Biochemist: The target is a bacterial DUF4160 domain-containing protein.

Target sequence: MVLGFNHNVRYRDEIFHVQTEDSGIDHPHFITLLFKGGVILCSKKTSYADILKTENLHAVVEELMKEQHKEMMRRLKSGEFDDRAFPSGKTL

Starting nanobody: DVQLVESGGGLVQAGGSLRLSCAASGFTFSDYNMYWGRQAPGKGREWVSGILAFSGFAYYASSVKGRFTISRDNAKNTLYLQMNNLKPEDTALYYCATNDGTSFGGFSELAYWGQGTQVTVSS

The two are predicted to dock like this:
Amino acid sequence: MVLGFNHNVRYRDEIFHVQTEDSGIDHPHFITLLFKGGVILCSKKTSYADILKTENLHAVVEELMKEQHKEMMRRLKSGEFDDRAFPSGKTL
Amino acid sequence: DVQLVESGGGLVQAGGSLRLSCAASGFTFSDYNMYWGRQAPGKGREWVSGILAFSGFAYYASSVKGRFTISRDNAKNTLYLQMNNLKPEDTALYYCATNDGTSFGGFSELAYWGQGTQVTVSS
Repeated sequence: MVLGFNHNVRYRDEIFHVQTEDSGIDHPHFITLLFKGGVILCSKKTSYADILKTENLHAVVEELMKEQHKEMMRRLKSGEFDDRAFPSGKTL
Repeated sequence: DVQLVESGGGLVQAGGSLRLSCAASGFTFSDYNMYWGRQAPGKGREWVSGILAFSGFAYYASSVKGRFTISRDNAKNTLYLQMNNLKPEDTALYYCATNDGTSFGGFSELAYWGQGTQVTVSS
């Protein structure tokens, strides 16, 4: 079981929270969640069942979790979730 | 459109080497984790190797570690697999794969695959 990652991320003057946690080898997946104000905007679950035969599995899973965690922050900053994150700010 | 085109397969004697290439188009190659998989005759798909987009971290199935090297050239939009000390059990269709714009998924969850290139290792 790999220790998780948590970050508060400032985007367009709002605070978001990104969290990535490993479920352990009995359920070999890790989950990244993106929050705004306690509401989940996105989740991504990634299985590592296909790579259980890799050497240094713990270190590999940690690197995969870091990559997914950083990718969620990039998805946020690219505006992918703007419609859900800022619905009252969309006046045309 | 996402396209992945593998090349460099062929017939090789045990102990030999091959270098596979995967030419990628239709997406920003440098932003995507890339993977090699293989499927031997009469067997299910097997993950072989992966390389992460941002960190460049490379990882391998234990059956190929020390013999195979994954690499990428972002300037050429090309993924590589250098295969050394090939064994008859390495005989398979080799294909590259990537996700559909998310970071990492399990190999079986990847959205895009190439058609593959055949590697045959004779004894």

Structural biologist: Every structure and outcome here is a computational prediction, and none comes from an assay.

Biochemist: Numbering sequentially along each chain, what does S55->R in the binder's CDR2 do?

Structural biologist: It is predicted to weaken binding. The serine only grazes the target's E63 and E67. Arginine looks like a natural partner for those acids, but the candidate cannot be placed reliably, so the contacts don't explain the loss. The start remains the running best.

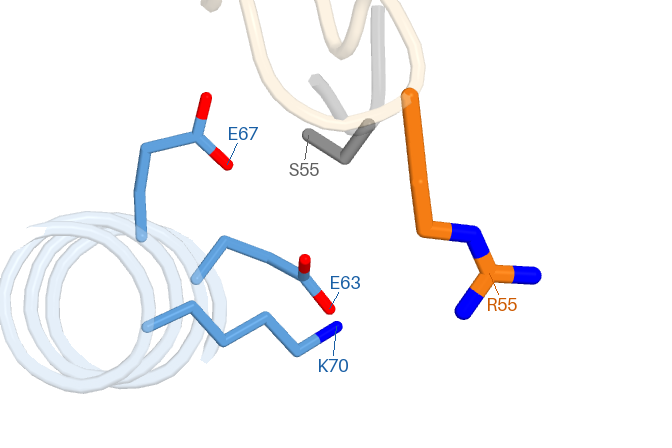
S55->R overlaid on the earlier pose, with the old side chain gray, the new one orange and target E63, E67 and K70 blue. Dashes in these pictures mark polar contacts in a single prediction; the text follows the consensus of the predictions, so the two can differ.

Biochemist: What about T102->G in CDR3?

Structural biologist: That ranks higher and becomes the running best. The threonine's hydrogen bond to target K44 goes, but the backbone of binder G101 now bonds to that lysine. Binder S103 gains a hydrogen bond to the target's K45 backbone, and binder S55 gains one to target E67. Glycine's flexibility may let the loop settle better against this strand.

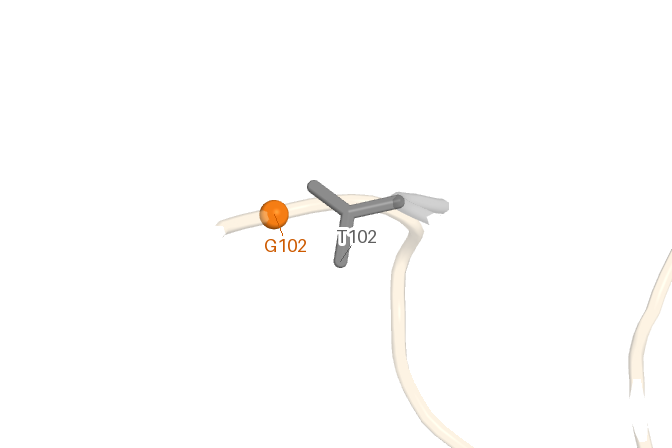
T102->G, with the old binder laid onto the new pose.

Biochemist: And S103->R, next door?

Structural biologist: A predicted loss, so serine stays. It rests against target K45 and hydrogen-bonds to its backbone, while the arginine candidate has no dependable pose. A long, positive side chain may be unwelcome beside the target's lysines.

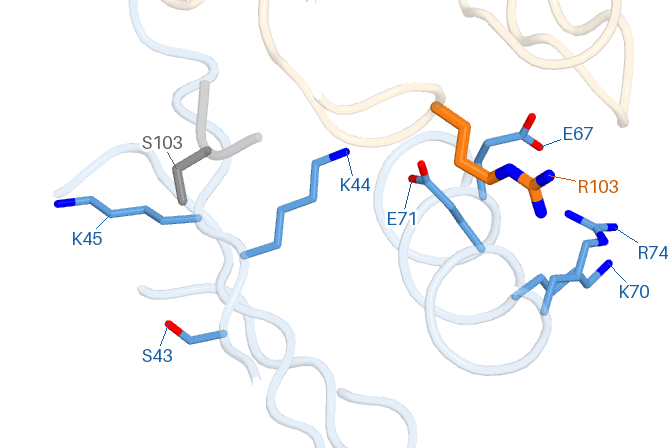
S103->R on the earlier pose, with target K44, K45, E67 and E71 among the residues drawn.

Biochemist: How does F104->Y, also in CDR3, compare?

Structural biologist: It scores below the running best. Both rings lie against target T46, but phenylalanine's backbone pairing with target K45 and S47 gives way to a backbone hydrogen bond to T46. The bonds from binder S55 to target E67 and from binder G101 to target K44 also vanish, so the added hydroxyl seems to disturb this arrangement of the loop.

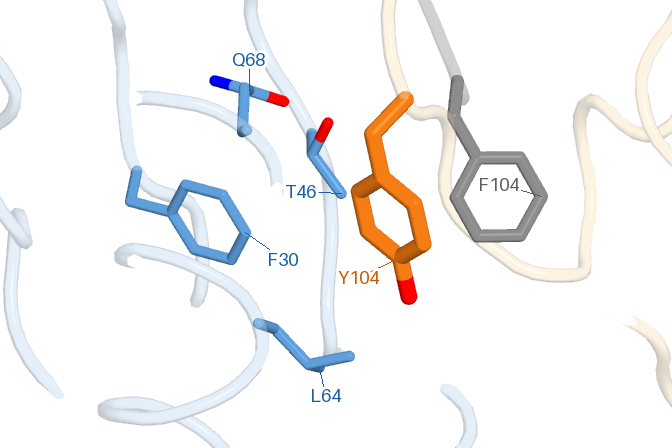
F104->Y on the new pose, near target F30, T46, L64 and Q68.

Biochemist: Further along CDR3, what comes of S108->G?

Structural biologist: It is expected to be a weaker binder. The serine has only marginal contact with target D50, and the glycine candidate's placement is uncertain, which leaves the cause unclear.

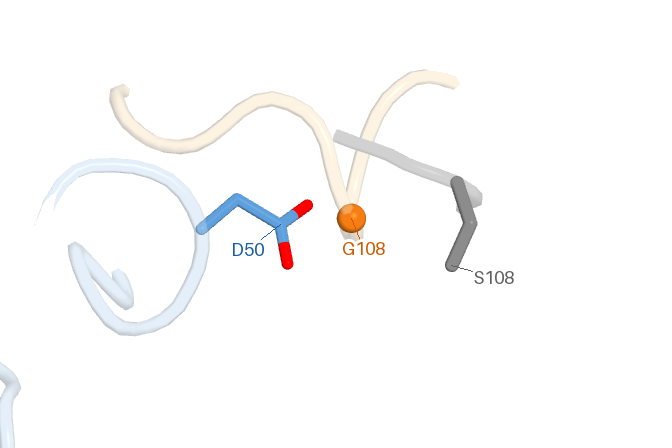
S108->G beside target D50.

Biochemist: Back in CDR2, what about F54->G?

Structural biologist: It ranks lower. The phenylalanine lies across E67, E71 and R74 on a target helix, with its backbone hydrogen-bonded to E67. No convincing pose emerges with glycine. Long charged side chains have hydrocarbon stems on which a ring can rest, and losing that contact probably matters.

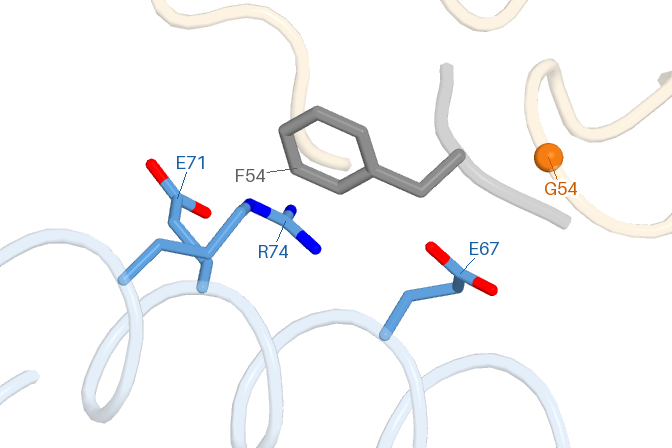
F54->G with target E67, E71 and R74.

Biochemist: And F54->Y at the same position?

Structural biologist: A predicted gain, and it joins T102->G in the running best. Tyrosine keeps the backbone bond to target E67 and still covers E67 and R74, though no longer E71. Binder S103 also stops leaning on target K45. No new contact explains the gain, but a ring with a polar tip may suit this charged surface.

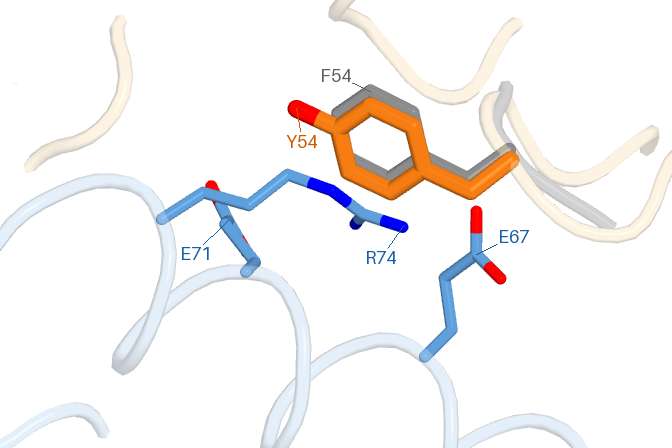
F54->Y with target E67, E71 and R74.

Biochemist: What happens with A53->P + G105->T + G106->Y, spanning CDR2 and CDR3?

Structural biologist: That scores far below the running best. Beforehand, the alanine's backbone hydrogen-bonds to target E67, and both glycines skim target T46 and S47. Afterwards there is no trustworthy pose. Proline lacks a backbone NH, and replacing glycines restricts a loop, but the blame can't be assigned to any one substitution.

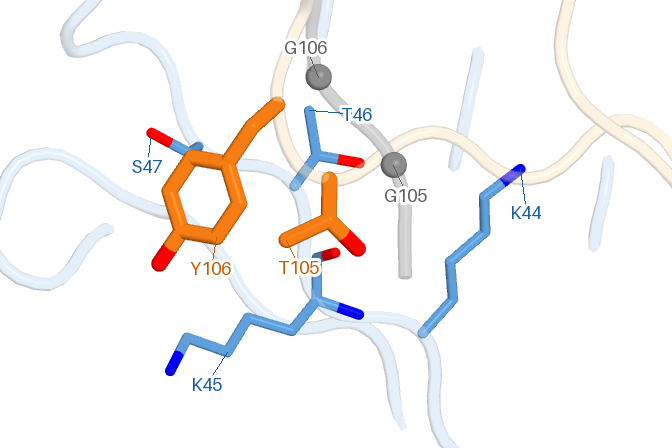
G105->T + G106->Y on the earlier pose, near target K44, K45, T46 and S47.

Biochemist: What does F104->Y do now that the binder carries Y54?

Structural biologist: It brings a large predicted loss. In this running best, the phenylalanine only brushes target K44 and K45. Tyrosine settles against target T46 and L64, with a backbone bond to T46. However, binder A53 loses its bond to target E67, and binder Y59 comes away from target I51. The local improvement seems to come at CDR2's expense.

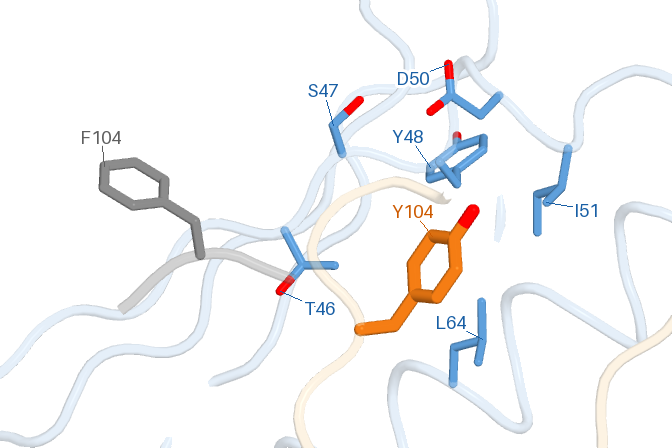
F104->Y on the new pose, with target T46, S47, Y48, D50, I51 and L64.

Biochemist: How about Y59->L + G101->W + G105->Q, in CDR2 and CDR3?

Structural biologist: It ranks far lower. The tyrosine covers a hydrophobic patch of target I51, V60 and L64. Binder G101 lightly meets target K44, as binder G105 does target T46 and S47. The candidate has no reliable placement. Leucine may cover the patch poorly, or the new bulk may crowd CDR3, and these effects can't be separated.

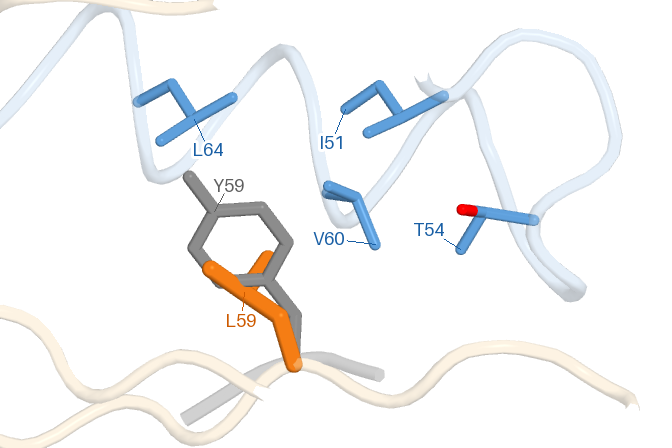
Y59->L with target I51, T54, V60 and L64.

Biochemist: And N33->S + Y54->K + G101->E, one in each CDR?

Structural biologist: That is expected to be a much weaker binder. The asparagine and glycine make only glancing contact, with target E67 and K44 respectively, whereas the tyrosine rests on target E67 and R74. Trading that ring for a positive charge near an arginine is a plausible cost, but the pose is unresolved and no substitution is isolated.

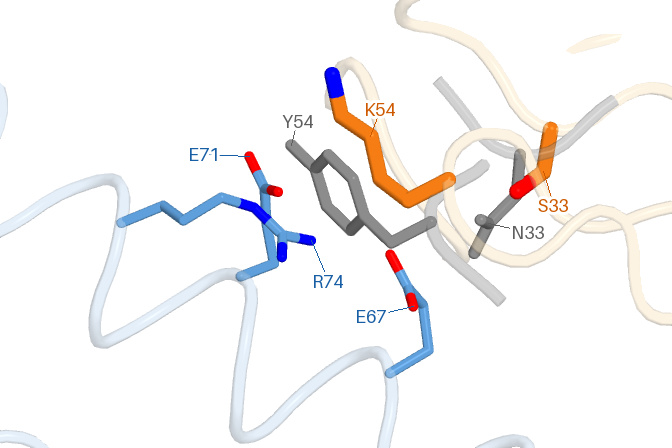
N33->S + Y54->K with target E67, E71 and R74.

Biochemist: What does F57->L in CDR2 do on its own?

Structural biologist: It is predicted to weaken binding greatly. The phenylalanine sits against V60 and E63 on the target helix, and with leucine the binder finds no clear position. Hydrophobicity alone appears insufficient, perhaps because this spot needs a broad, flat ring.

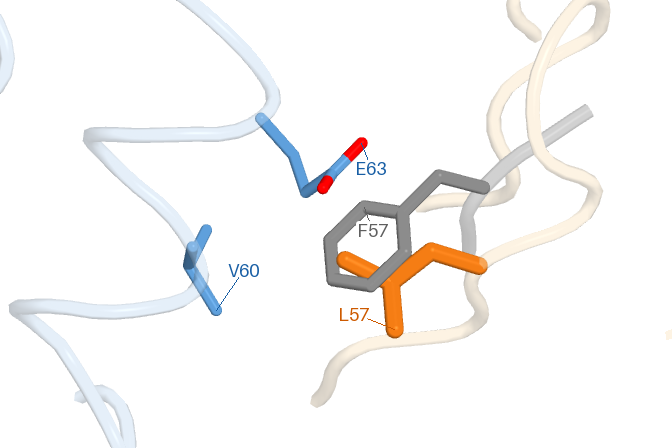
F57->L beside target V60 and E63.

Biochemist: What about N33->F + A53->P + F104->Y, across all three CDRs?

Structural biologist: It scores above the running best, and all three substitutions carry forward. Where asparagine hardly reaches target E67, binder F33 presses against target L64 and E67. Binder Y104 lies on target T46 and L64, replacing faint contacts with K44 and K45. In exchange, binder positions 53, 54 and 55 lose their backbone bonds to target E67, and binder L52 loses its packing there.

Since F104->Y alone ranks lower both times, its effect seems to depend on its partners. Rings converging on target L64 may outweigh the lost bonds, but the credit belongs to the combination.

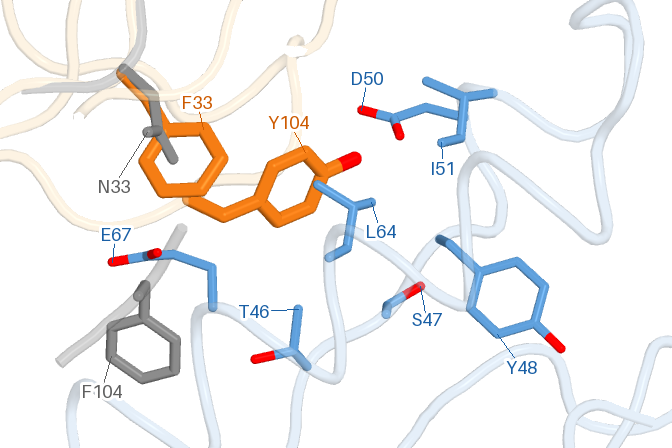
N33->F + F104->Y on the new pose, with target T46, D50, L64 and E67 among the residues drawn.

Biochemist: From there, how does F57->N fare?

Structural biologist: It ranks far lower. The ring still lies on target V60 and E63 in the running best, and the small, polar asparagine yields no credible pose. Together with the leucine result, that suggests the phenylalanine's size and shape matter.

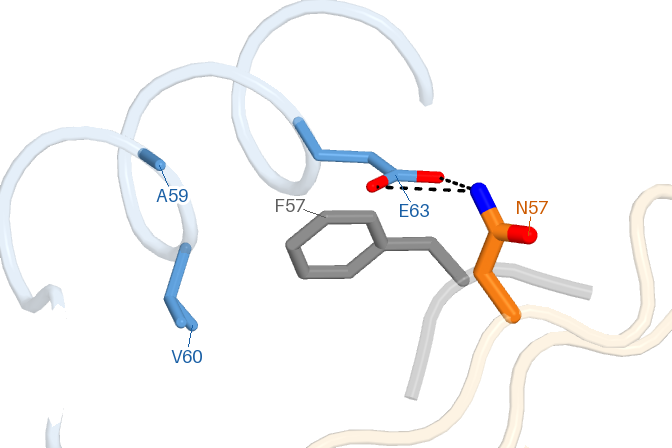
F57->N near target A59, V60 and E63.

Biochemist: And G106->Y by itself, in CDR3?

Structural biologist: It is predicted to strengthen binding, giving a new running best. Glycine scarcely meets target D50, while tyrosine spreads over target S47, A49 and D50, where the strand runs into a loop. It probably covers otherwise unused surface. The same substitution appears in an earlier, much lower-ranking trio, so a combination's result need not apply to each member.

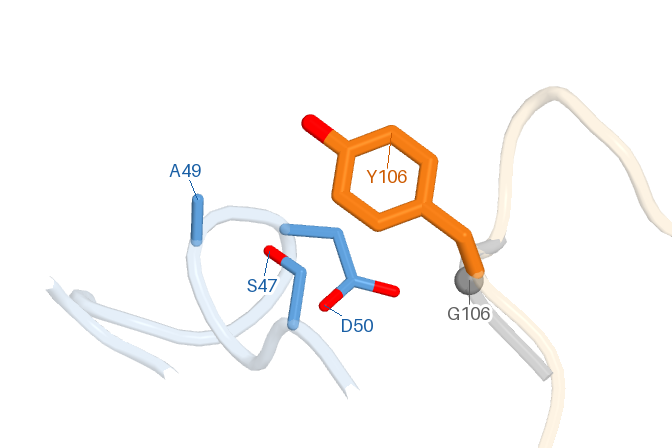
G106->Y with target S47, A49 and D50.

Biochemist: What about its neighbour, G105->T?

Structural biologist: A predicted loss, so glycine stays. Either residue only grazes target D50, and the contacts offer no explanation. The loop may need a backbone shape that glycine adopts more easily.

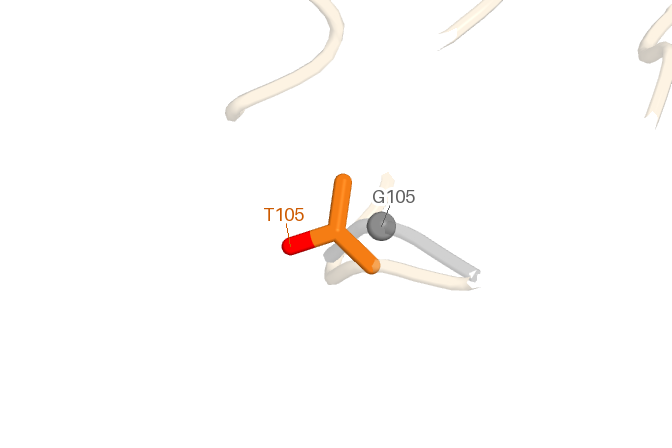
G105->T in close-up.

Biochemist: How does F33->H + F57->Y + S103->Q, one per CDR, come out?

Structural biologist: Far below the running best in rank. Histidine gives up the phenylalanine's packing against target L64 and E67, keeping only a light touch on L64. Binder Y57 retains the contacts with target V60 and E63. Position 103 switches its hydrogen bond from target E71 to K44, and binder Y59 gains contact with target L64. The lost packing at binder position 33 is a reasonable suspect, though the other substitutions could contribute.

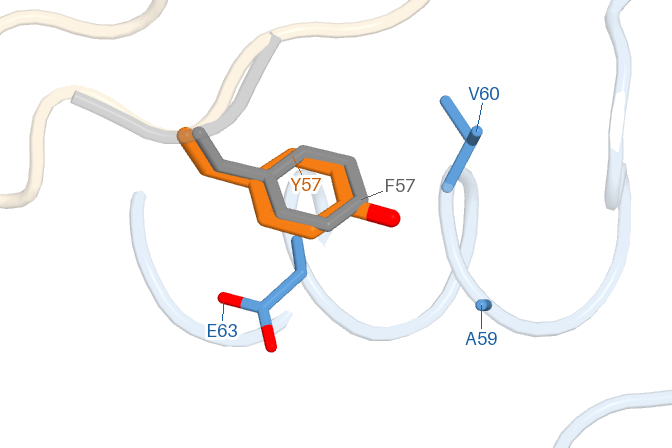
F57->Y near target A59, V60 and E63.

Biochemist: And Y106->F in CDR3?

Structural biologist: It ranks about level, so the running best keeps tyrosine. Phenylalanine covers the same target residues, S47, A49 and D50, which suggests that the ring does the work and the hydroxyl adds little.

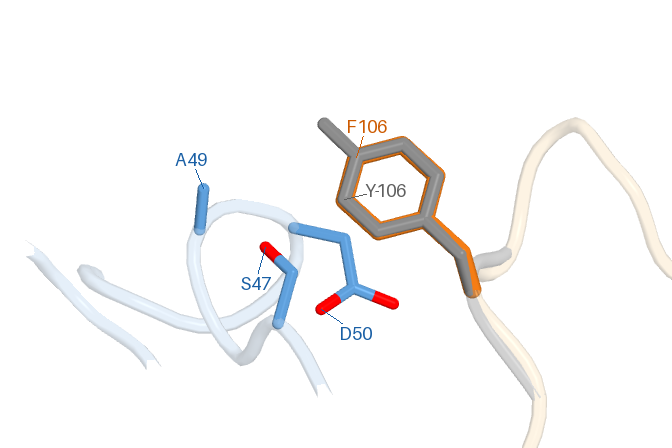
Y106->F with target S47, A49 and D50.

Biochemist: Which design is best overall?

Structural biologist: The one carrying N33->F + A53->P + F54->Y + T102->G + F104->Y + G106->Y. It is expected to be a much stronger binder than the start, with moderate confidence in its modelled interface.

Final sequence: DVQLVESGGGLVQAGGSLRLSCAASGFTFSDYFMYWGRQAPGKGREWVSGILPYSGFAYYASSVKGRFTISRDNAKNTLYLQMNNLKPEDTALYYCATNDGGSYGYFSELAYWGQGTQVTVSS

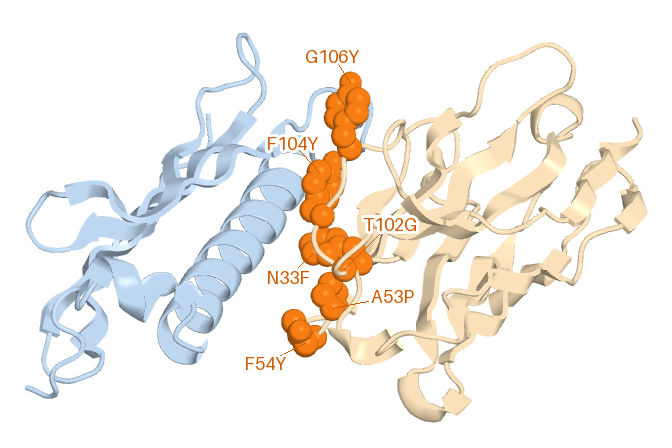
The whole final complex, with the target pale blue, the binder pale orange and side chains that differ from the start as orange spheres.

Biochemist: So what does this target want from a binder?

Structural biologist: The predictions favor aromatic rings along the target helix: binder F57 on target V60 and E63, binder F33 on target L64 and E67, and binder Y54 on target E67 and R74. Binder L52 lies against the same helix, and binder Y59 covers target I51 and V60.

In CDR3 they favor glycine at 102 and 105, and a tyrosine or phenylalanine at 106 over target S47, A49 and D50. The small, polar S103 hydrogen-bonds to target E71. Binder Y104, favored only alongside F33 and P53, bridges target T46 and L64 and bonds to target D50, as does the backbone of binder F107. The framework's W47, Y60, S62 and K65 meet the target loop from I51 to E55, though no candidate tests them.

The predictions argue against removing the rings at binder positions 54 and 57, placing arginine at 55 or 103, enlarging 105, or putting glycine at 108. Even on this highly charged surface, they favor well-placed rings and small CDR3 residues between them over added charge.